# Nanobody substitutions against 5-formyltetrahydrofolate cyclo-ligase

A loop phenylalanine, contacted by all three binding loops (CDRs) of the starting nanobody, distinguishes this site on 5-formyltetrahydrofolate cyclo-ligase from Lactobacillaceae. None of these binders has been made or assayed; both structures and binding effects are predictions.

Target: MEKKAFRKQQLGRLSQMTPADRQRQNQALQTQLFASPTWQTAQVIAMTISSDIEVATRPLIEQAWAEGKMVVIPKTLPHRQMAFYPYQATDRLERTSFGIPEPVTGEPVAKQQIDLILVPGLGYSRDRHARIGFGGGYYDRYLADYPGKKLTLAYDEMAFEHAEWPVDQYDVLLDELLVAGDEQHDEN

Starting nanobody: EVQLVESGGGLVQPGGSLRLSCAASGFILSDFINAWYRQAPGKGRELVAGISTDGRTKYADSVKGRFTISRDNAKNTLYLQMNSLRPEDTAVYYCAATNVWSWLDGLGPDYWGQGTLVTVSS

The two are predicted to dock like this:
């Protein structure tokens, strides 16, 4: 399936998830993430401020602050570039891109200083850790020379055994994929 | 199946009012940035008004103060209230939905309606 057609189908599918299902899966992903060695050893963590269709990041940001970790969040730049800026609990954000929160001021954090990037997307393959994003190419460009850990959190609806989209040579593969349904649940 | 269906177009005199509706099915409008575009004869398609996932609005300069975009989440429906209509508002009006990342990058909408014609003439 072509990437554009896959994104259209996937956006529709994710948009139909119920709030209860999203909450359940977000909690399962949080449990897995916070127990992982990758999270526990990271001191500088890049995350998005998530939209409603994405895995929720506010609880992850708050947990990172509670553990004394530095959180950095993205700001988009011309030519599909981006940089990450420190985000503290007392910081104000402006909605400069039609309701998307972005850092007000400050200096970007060097790519080499970021220990862990939580990478957003619409779909991920379990076999290769291939990713299909929202179409902007921001993360693929940024991650091409990123030396740290690339991890993603996926709803069950985002996880596929094999990529159902064409994976090209410039698509970045992830280091680690956590899927909501992989957590053991007490069903009694 | 994802679908956007516009309605409410028609012929109206200058100074008149018209309300456009766009019913969405197969997805939740408020998960996307929603917008009205228009295409006048012989011209390209232009943004008229947009509403973000959290309800913030923006307008083209040519329609500010005359047009109002709104969304009824319970009905999964987008609206455009058009007041003080002028002949230059004559166009086909399109409903569109765009994910936030595509919007930031200037990529085209993920979903389009078929359009509804608005004609403003005496």
């Amino acid at each position: 399936m072509e990437k554009k057609a896959f994104r259209k189908q996937q956006l529709g599918r994710l948009s139909q998830m119920t709030p209860a299902d999203r909450q359940r899966q977000n909690q399962a992903l949080q449990t897995q993430l916070f127990a992982s060695p990758t999270w526990q050893t990271a001191q500088v963590i890049a995350m998005t401020i998530s939209s409603d269709i994405e895995v929720a990041t506010r609880p992850l940001i708050e947990q990172a602050w509670a553990e004394g970790k530095m959180v950095v969040i993205p700001k988009t730049l011309p030519h599909r570039q981006m940089a990450f800026y420190p985000y503290q609990a007392t910081d104000r954000l402006e909605r400069t891109s039609f309701g998307i929160p972005e850092p007000v001021t400050g200096e970007p954090v060097a790519k080499q200083q970021i220990d862990l990037i939580l990478v957003p997307g619409l779909g991920y393959s379990r076999d290769r850790h291939a990713r299909i994003g929202f179409g902007g190419g921001y993360y693929d460009r940024y991650l091409a020379d990123y030396p740290g850990k690339k991890l993603t959190l996926a709803y069950d609806e985002m996880a596929f055994e094999h990529a159902e989209w064409p994976v090209d040579q410039y698509d970045v593969l992830l280091d680690e994929l956590l899927v909501a349904g992989d957590e053991q649940h007490d069903e009694n | 199946e994802v679908q956007l269906v516009e309605s409410g177009g028609g012929l109206v005199q200058p100074g008149g009012s018209l309300r456009l509706s766009c019913a969405a099915s197969g997805f939740i409008l408020s998960d996307f940035i929603n917008a009205w575009y228009r295409q006048a004869p012989g011209k390209g398609r232009e943004l008229v008004a947009g509403i973000s996932t959290d309800g913030r609005t923006k307008y083209a300069d040519s329609v500010k103060g005359r047009f109002t975009i709104s969304r009824d989440n319970a009905k999964n429906t987008l609206y455009l209230q058009m007041n003080s209509l002028r002949p230059e508002d004559t166009a086909v009006y399109y409903c569109a939905a765009t994910n936030v990342w595509s919007w930031l990058d200037g990529l085209g909408p993920d979903y389009w309606g078929q359009g509804t014609l608005v004609t403003v003439s005496s």

Numbering is sequential along each chain, and residues belong to the binder unless marked as the target's. Each mutant is built on, and compared with, the best design so far.

## Isoleucine in place of Phe27, alanine in place of Asp31, glutamate in place of Asp54

This mutant is predicted to bind more tightly. In CDR1, Ala31 gives up a salt bridge to target Arg22, but meets target Ile53 and removes a negative charge near target Asp52, possibly relieving repulsion. Position 27 remains peripheral, and Glu54 in CDR2 keeps the salt bridge to target Arg95. All three substitutions carry forward, their separate contributions unresolved.

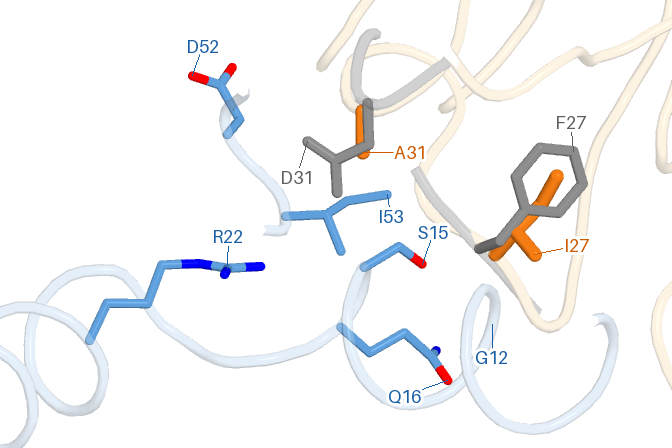
Ala31 and Ile27 near target Ser15, Arg22 and Asp52, with old side chains gray, new ones orange and target residues blue. Here and below, any dashes link polar atoms that lie close in one sampled model; the text goes by what most predictions agree on, which may be fewer bonds.

## Arginine in place of Trp101

The calculation favors this CDR3 substitution, which is retained. Like tryptophan, arginine lies against target Thr48, Ile100 and Phe134, but it adds a salt bridge to target Glu54 and hydrogen bonds to the target's Thr48 and Ile49 backbone. Its aliphatic stem and charged tip appear to suit this partly hydrophobic, partly acidic pocket.

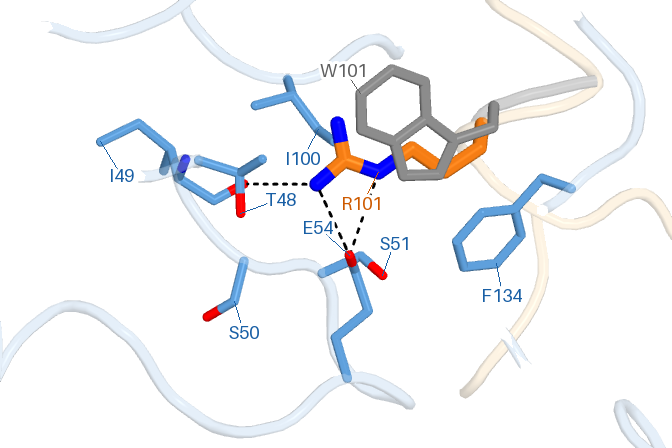
Arginine in place of Trp101, among target Thr48, Glu54 and Phe134.

## Tryptophan in place of Phe32, tyrosine in place of Thr53, glycine in place of Asp105

The result is a large predicted loss. Beforehand, Phe32 rests on target Leu11 and Ser15, Thr53 grazes target Asp52, and Asp105 meets target Tyr138. The mutant cannot be placed reliably, so its contacts are unknown.

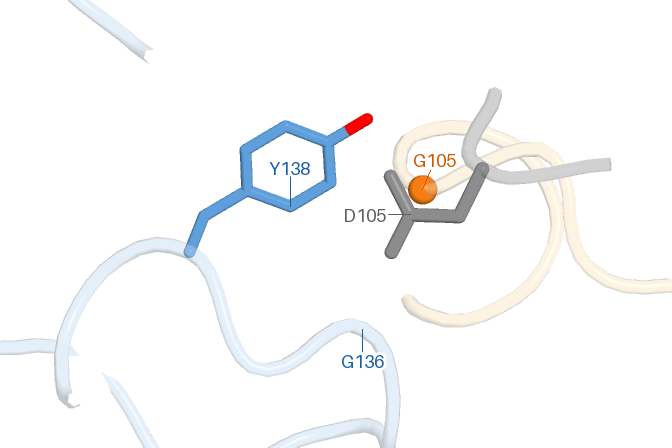
Glycine in place of Asp105, overlaid on the earlier pose near target Gly136 and Tyr138.

## Arginine in place of Ser30, tyrosine in place of Arg56, methionine in place of Val100

Predicted binding is essentially unchanged, and the mutant is not retained. Arg30 pairs with target Asp52, while Tyr56 removes a like charge beside target Arg95 and contacts target Phe98 and Gly99. Met100 loses valine's contact with that glycine. These effects may cancel, or each may be small.

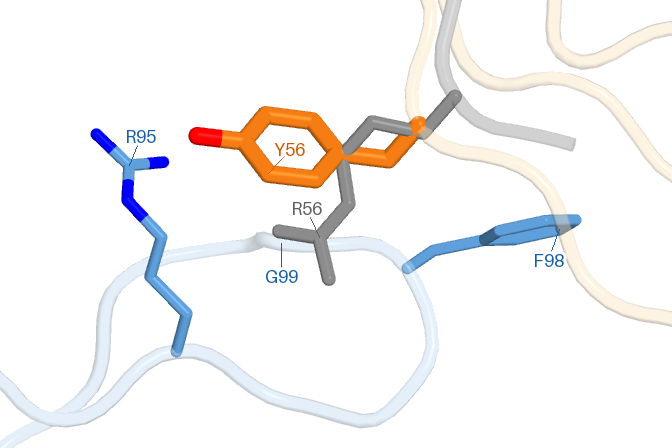
Tyrosine in place of Arg56, with target Arg95, Phe98 and Gly99.

## Glycine in place of Ser52, lysine in place of Arg101, tyrosine in place of Asp110

This combination is expected to be a much weaker binder. Lys101 preserves the salt bridge but no longer reaches the target's Ile49 backbone or Ile100, and Gly52 nearly loses target Phe98. Tyr110 broadens its contact with the target helix around Lys8, so added contacts alone do not ensure a predicted gain.

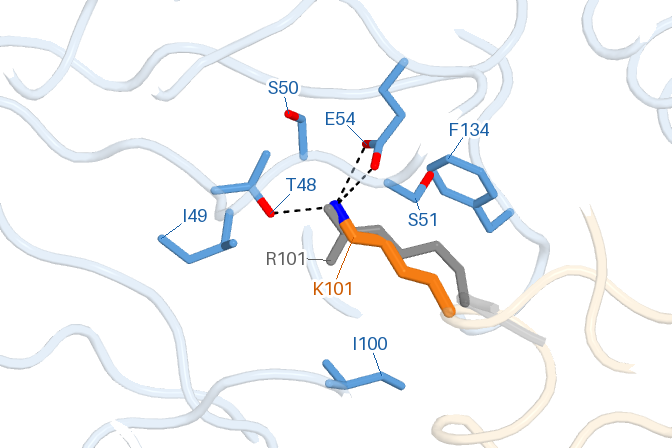
Lysine in place of Arg101, near target Ile49, Glu54 and Ile100.

## Threonine in place of Ile28, glutamate in place of Arg101

The predicted effect is strongly negative. Glu101 faces target Glu54, probably turning attraction into repulsion. Thr28 adds a hydrogen bond to the target's Ser15 backbone but gives up isoleucine's packing against target Ser15 and Gln16.

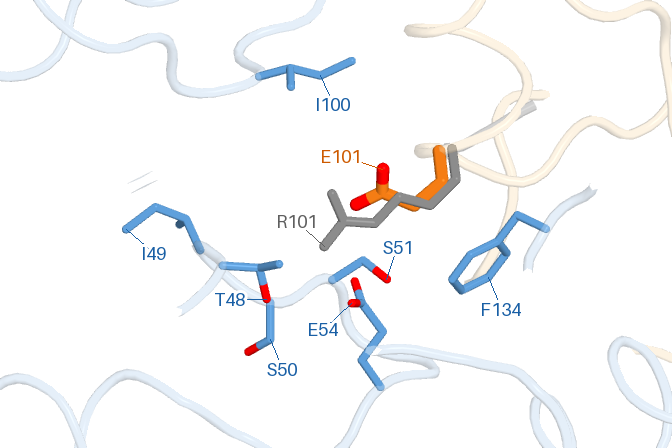
Glutamate in place of Arg101, near target Thr48, Glu54 and Phe134.

## Asparagine in place of Phe32, lysine in place of Arg101, glycine in place of Asp105

The calculation strongly disfavors this mutant and yields no dependable complex. It lacks the ring against target Leu11, the guanidinium at target Glu54 and the side chain beside target Tyr138, any of which could matter.

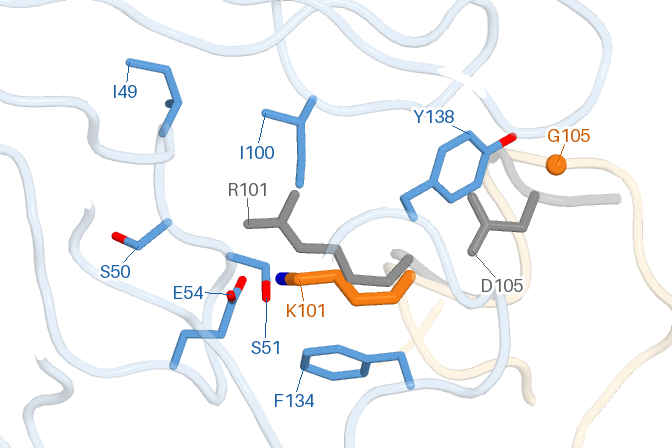
Lys101 and Gly105, overlaid on the earlier pose near target Glu54, Phe134 and Tyr138.

## Tryptophan in place of both Ser52 and Tyr111

This mutant is predicted to bind more weakly. Trp52 gains a hydrogen bond to the target's Phe98 backbone. Trp111 reaches target Leu11 but loses tyrosine's hydrogen bonds to the backbone of target Lys8 and Gly12, which may be worth more than a larger ring.

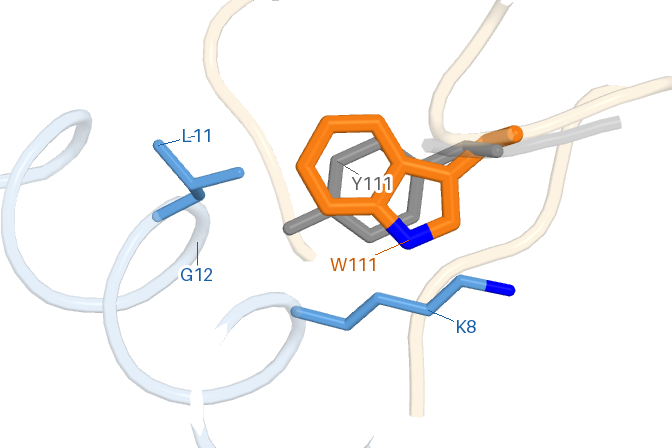
Tryptophan in place of Tyr111, beside target Lys8, Leu11 and Gly12.

## Aspartate in place of Glu54, glycine in place of Asn99

A predicted loss follows. The shorter Asp54 no longer holds target Arg95, although it does in the starting design. Gly99 loses contact with target Leu11 and Phe134 and may also loosen CDR3.

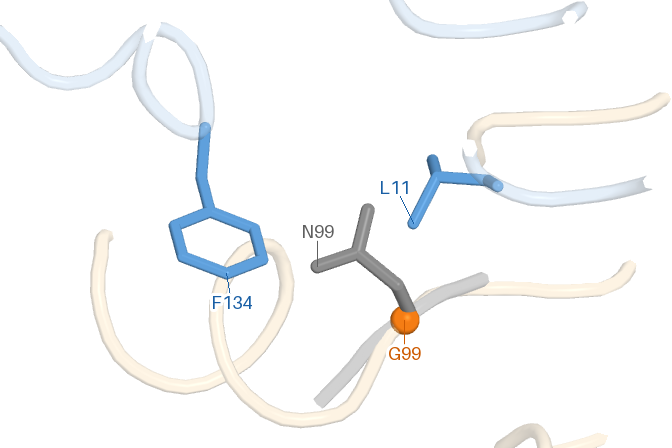
Glycine in place of Asn99, with target Leu11 and Phe134.

## Tyrosine in place of Arg101, leucine in place of Asp105

A far weaker binder is expected, and its position on the target is uncertain. Tyrosine cannot reproduce the salt bridge to target Glu54, though leucine, replacing the aspartate beside target Tyr138, may also contribute.

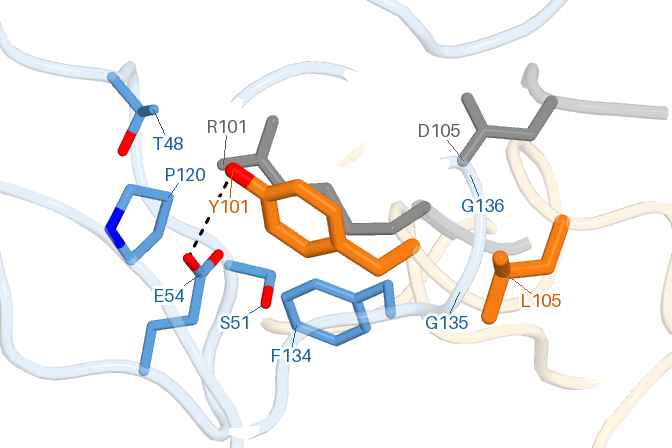
Tyr101 and Leu105, with target Thr48, Glu54 and Phe134.

## Glutamine in place of Ile27, methionine in place of Asn99, lysine in place of Arg101

The predicted loss is large, with no trustworthy model of the complex. Ile27 only brushes the target, so the likelier causes are the CDR3 substitutions, both at positions that contact target Phe134.

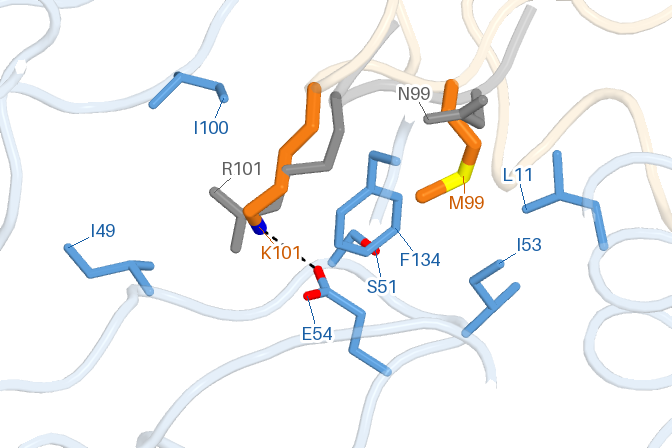
Lys101 and Met99, with target Leu11, Glu54 and Phe134.

## Threonine in place of both Ile27 and Ile28, methionine in place of Lys58

The predicted effect is negative. Both threonines hydrogen-bond to target Ser15, and Met58 maintains contact with target Phe98. Position 28 again loses its packing on the target helix, which polar bonds competing with water may not repay.

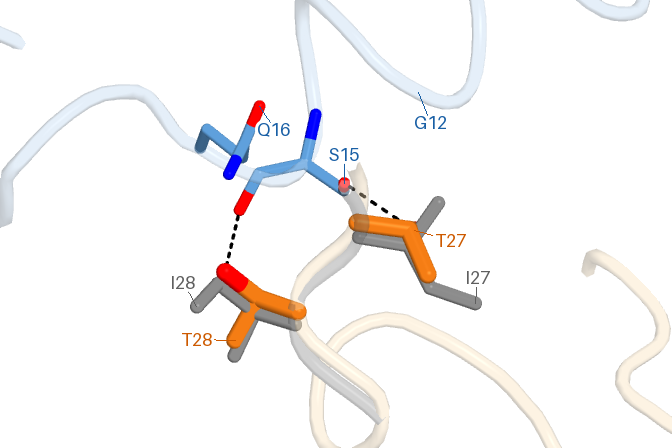
Thr27 and Thr28, beside target Gly12, Ser15 and Gln16.

## Proline in place of Gly26, valine in place of Ile33, asparagine in place of Tyr111

This mutant is heavily disfavored by the calculation, which finds no reliable binding mode. Proline could disturb the backbone hydrogen bond to target Gln16, while the shorter Val33 and Asn111 might fall short of target Phe98 and Lys8, respectively.

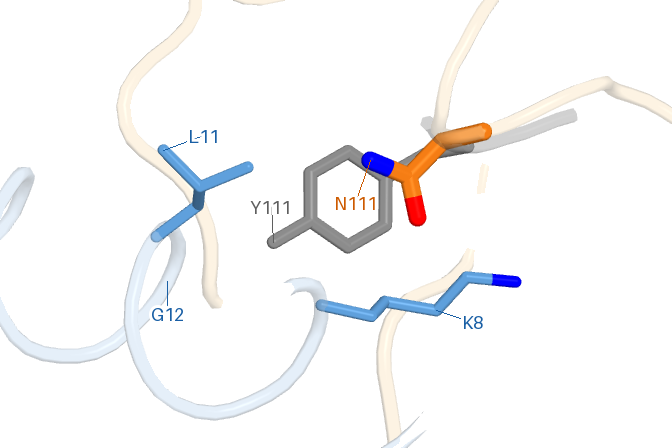
Asparagine in place of Tyr111, with target Lys8, Leu11 and Gly12.

## Tryptophan in place of Phe32

Alone, this substitution produces a large predicted loss and leaves the complex poorly defined. The space against target Leu11 and Ser15 plausibly fits a phenyl ring but not an indole. This could also account for the earlier mutant containing Trp32.

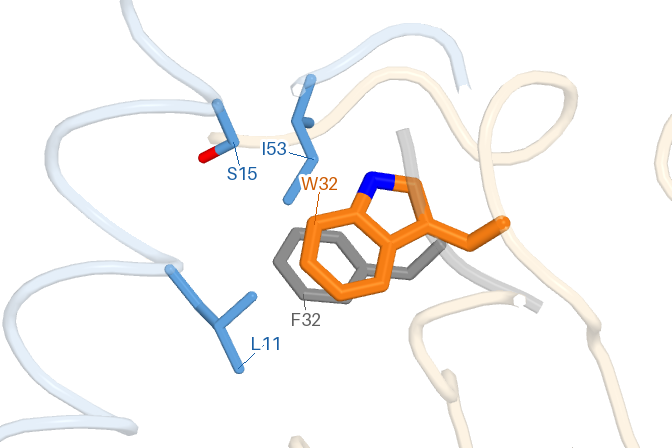
Tryptophan in place of Phe32, with target Leu11, Ser15 and Ile53.

## Phenylalanine in place of Ile27, serine in place of Asn99

This pair gives a predicted gain and is retained. Phe27, the starting residue, now rests against target Gly12, while Ser99 only skims target Leu11 and Phe134. Elsewhere, Lys58 reaches target Ser97, Leu107 meets target Phe134, and the Asp105 backbone hydrogen-bonds to target Tyr138, suggesting that the loops resettle. Binder Glu54 loses its salt bridge. Because positions 54 and 99 both shed contacts here too, lost contacts alone do not explain the Asp54 and Gly99 mutant.

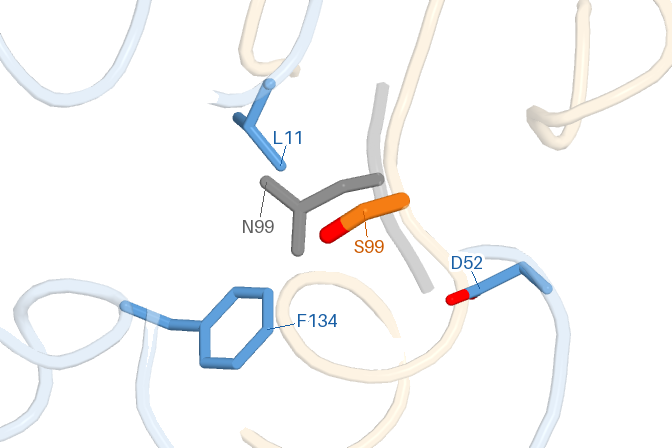
Serine in place of Asn99, with target Leu11, Asp52 and Phe134.

## Ala31, Glu54, Ser99 and Arg101 together

The best design overall differs from the start at these positions and is predicted to bind far more tightly, with a confidently modelled interface.

Final nanobody: EVQLVESGGGLVQPGGSLRLSCAASGFILSAFINAWYRQAPGKGRELVAGISTEGRTKYADSVKGRFTISRDNAKNTLYLQMNSLRPEDTAVYYCAATSVRSWLDGLGPDYWGQGTLVTVSS

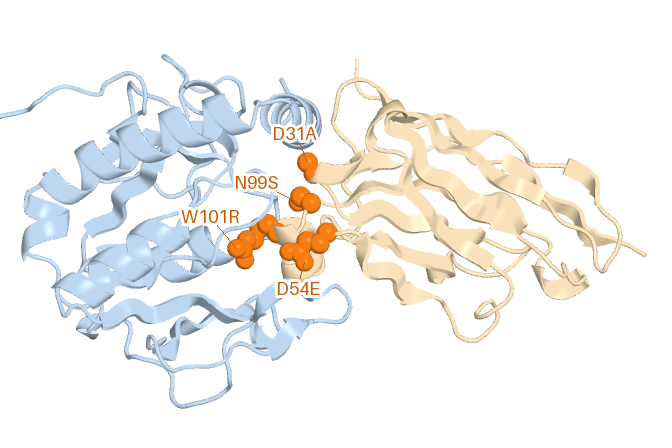
The final complex, with the target pale blue, the binder pale orange and side chains that differ from the start as orange spheres.

The predictions most clearly favor arginine at 101, paired with target Glu54, and phenylalanine over tryptophan at 32, since single substitutions isolate both. Other preferences rest on combined substitutions or modelled contacts. Along the target helix from Lys8 to Gln16, they favor nonpolar Phe27, Ile28 and Ala31, with Tyr111 supplying hydrogen bonds. Ile33, Ser52, Arg56, Lys58 and Trp103 surround target Phe98, while aliphatic Val100 and Leu104 cover target Ile100. Leu107 lies on target Phe134, and Asp105 on target Tyr138.

The predictions argue against acidic side chains facing target Asp52 or Glu54, extra bulk at 32, threonine at 28, glycine at 99 and replacement of Tyr111. Even lysine is a doubtful stand-in for Arg101, as every mutant carrying it, always with other substitutions, is predicted to bind much more weakly.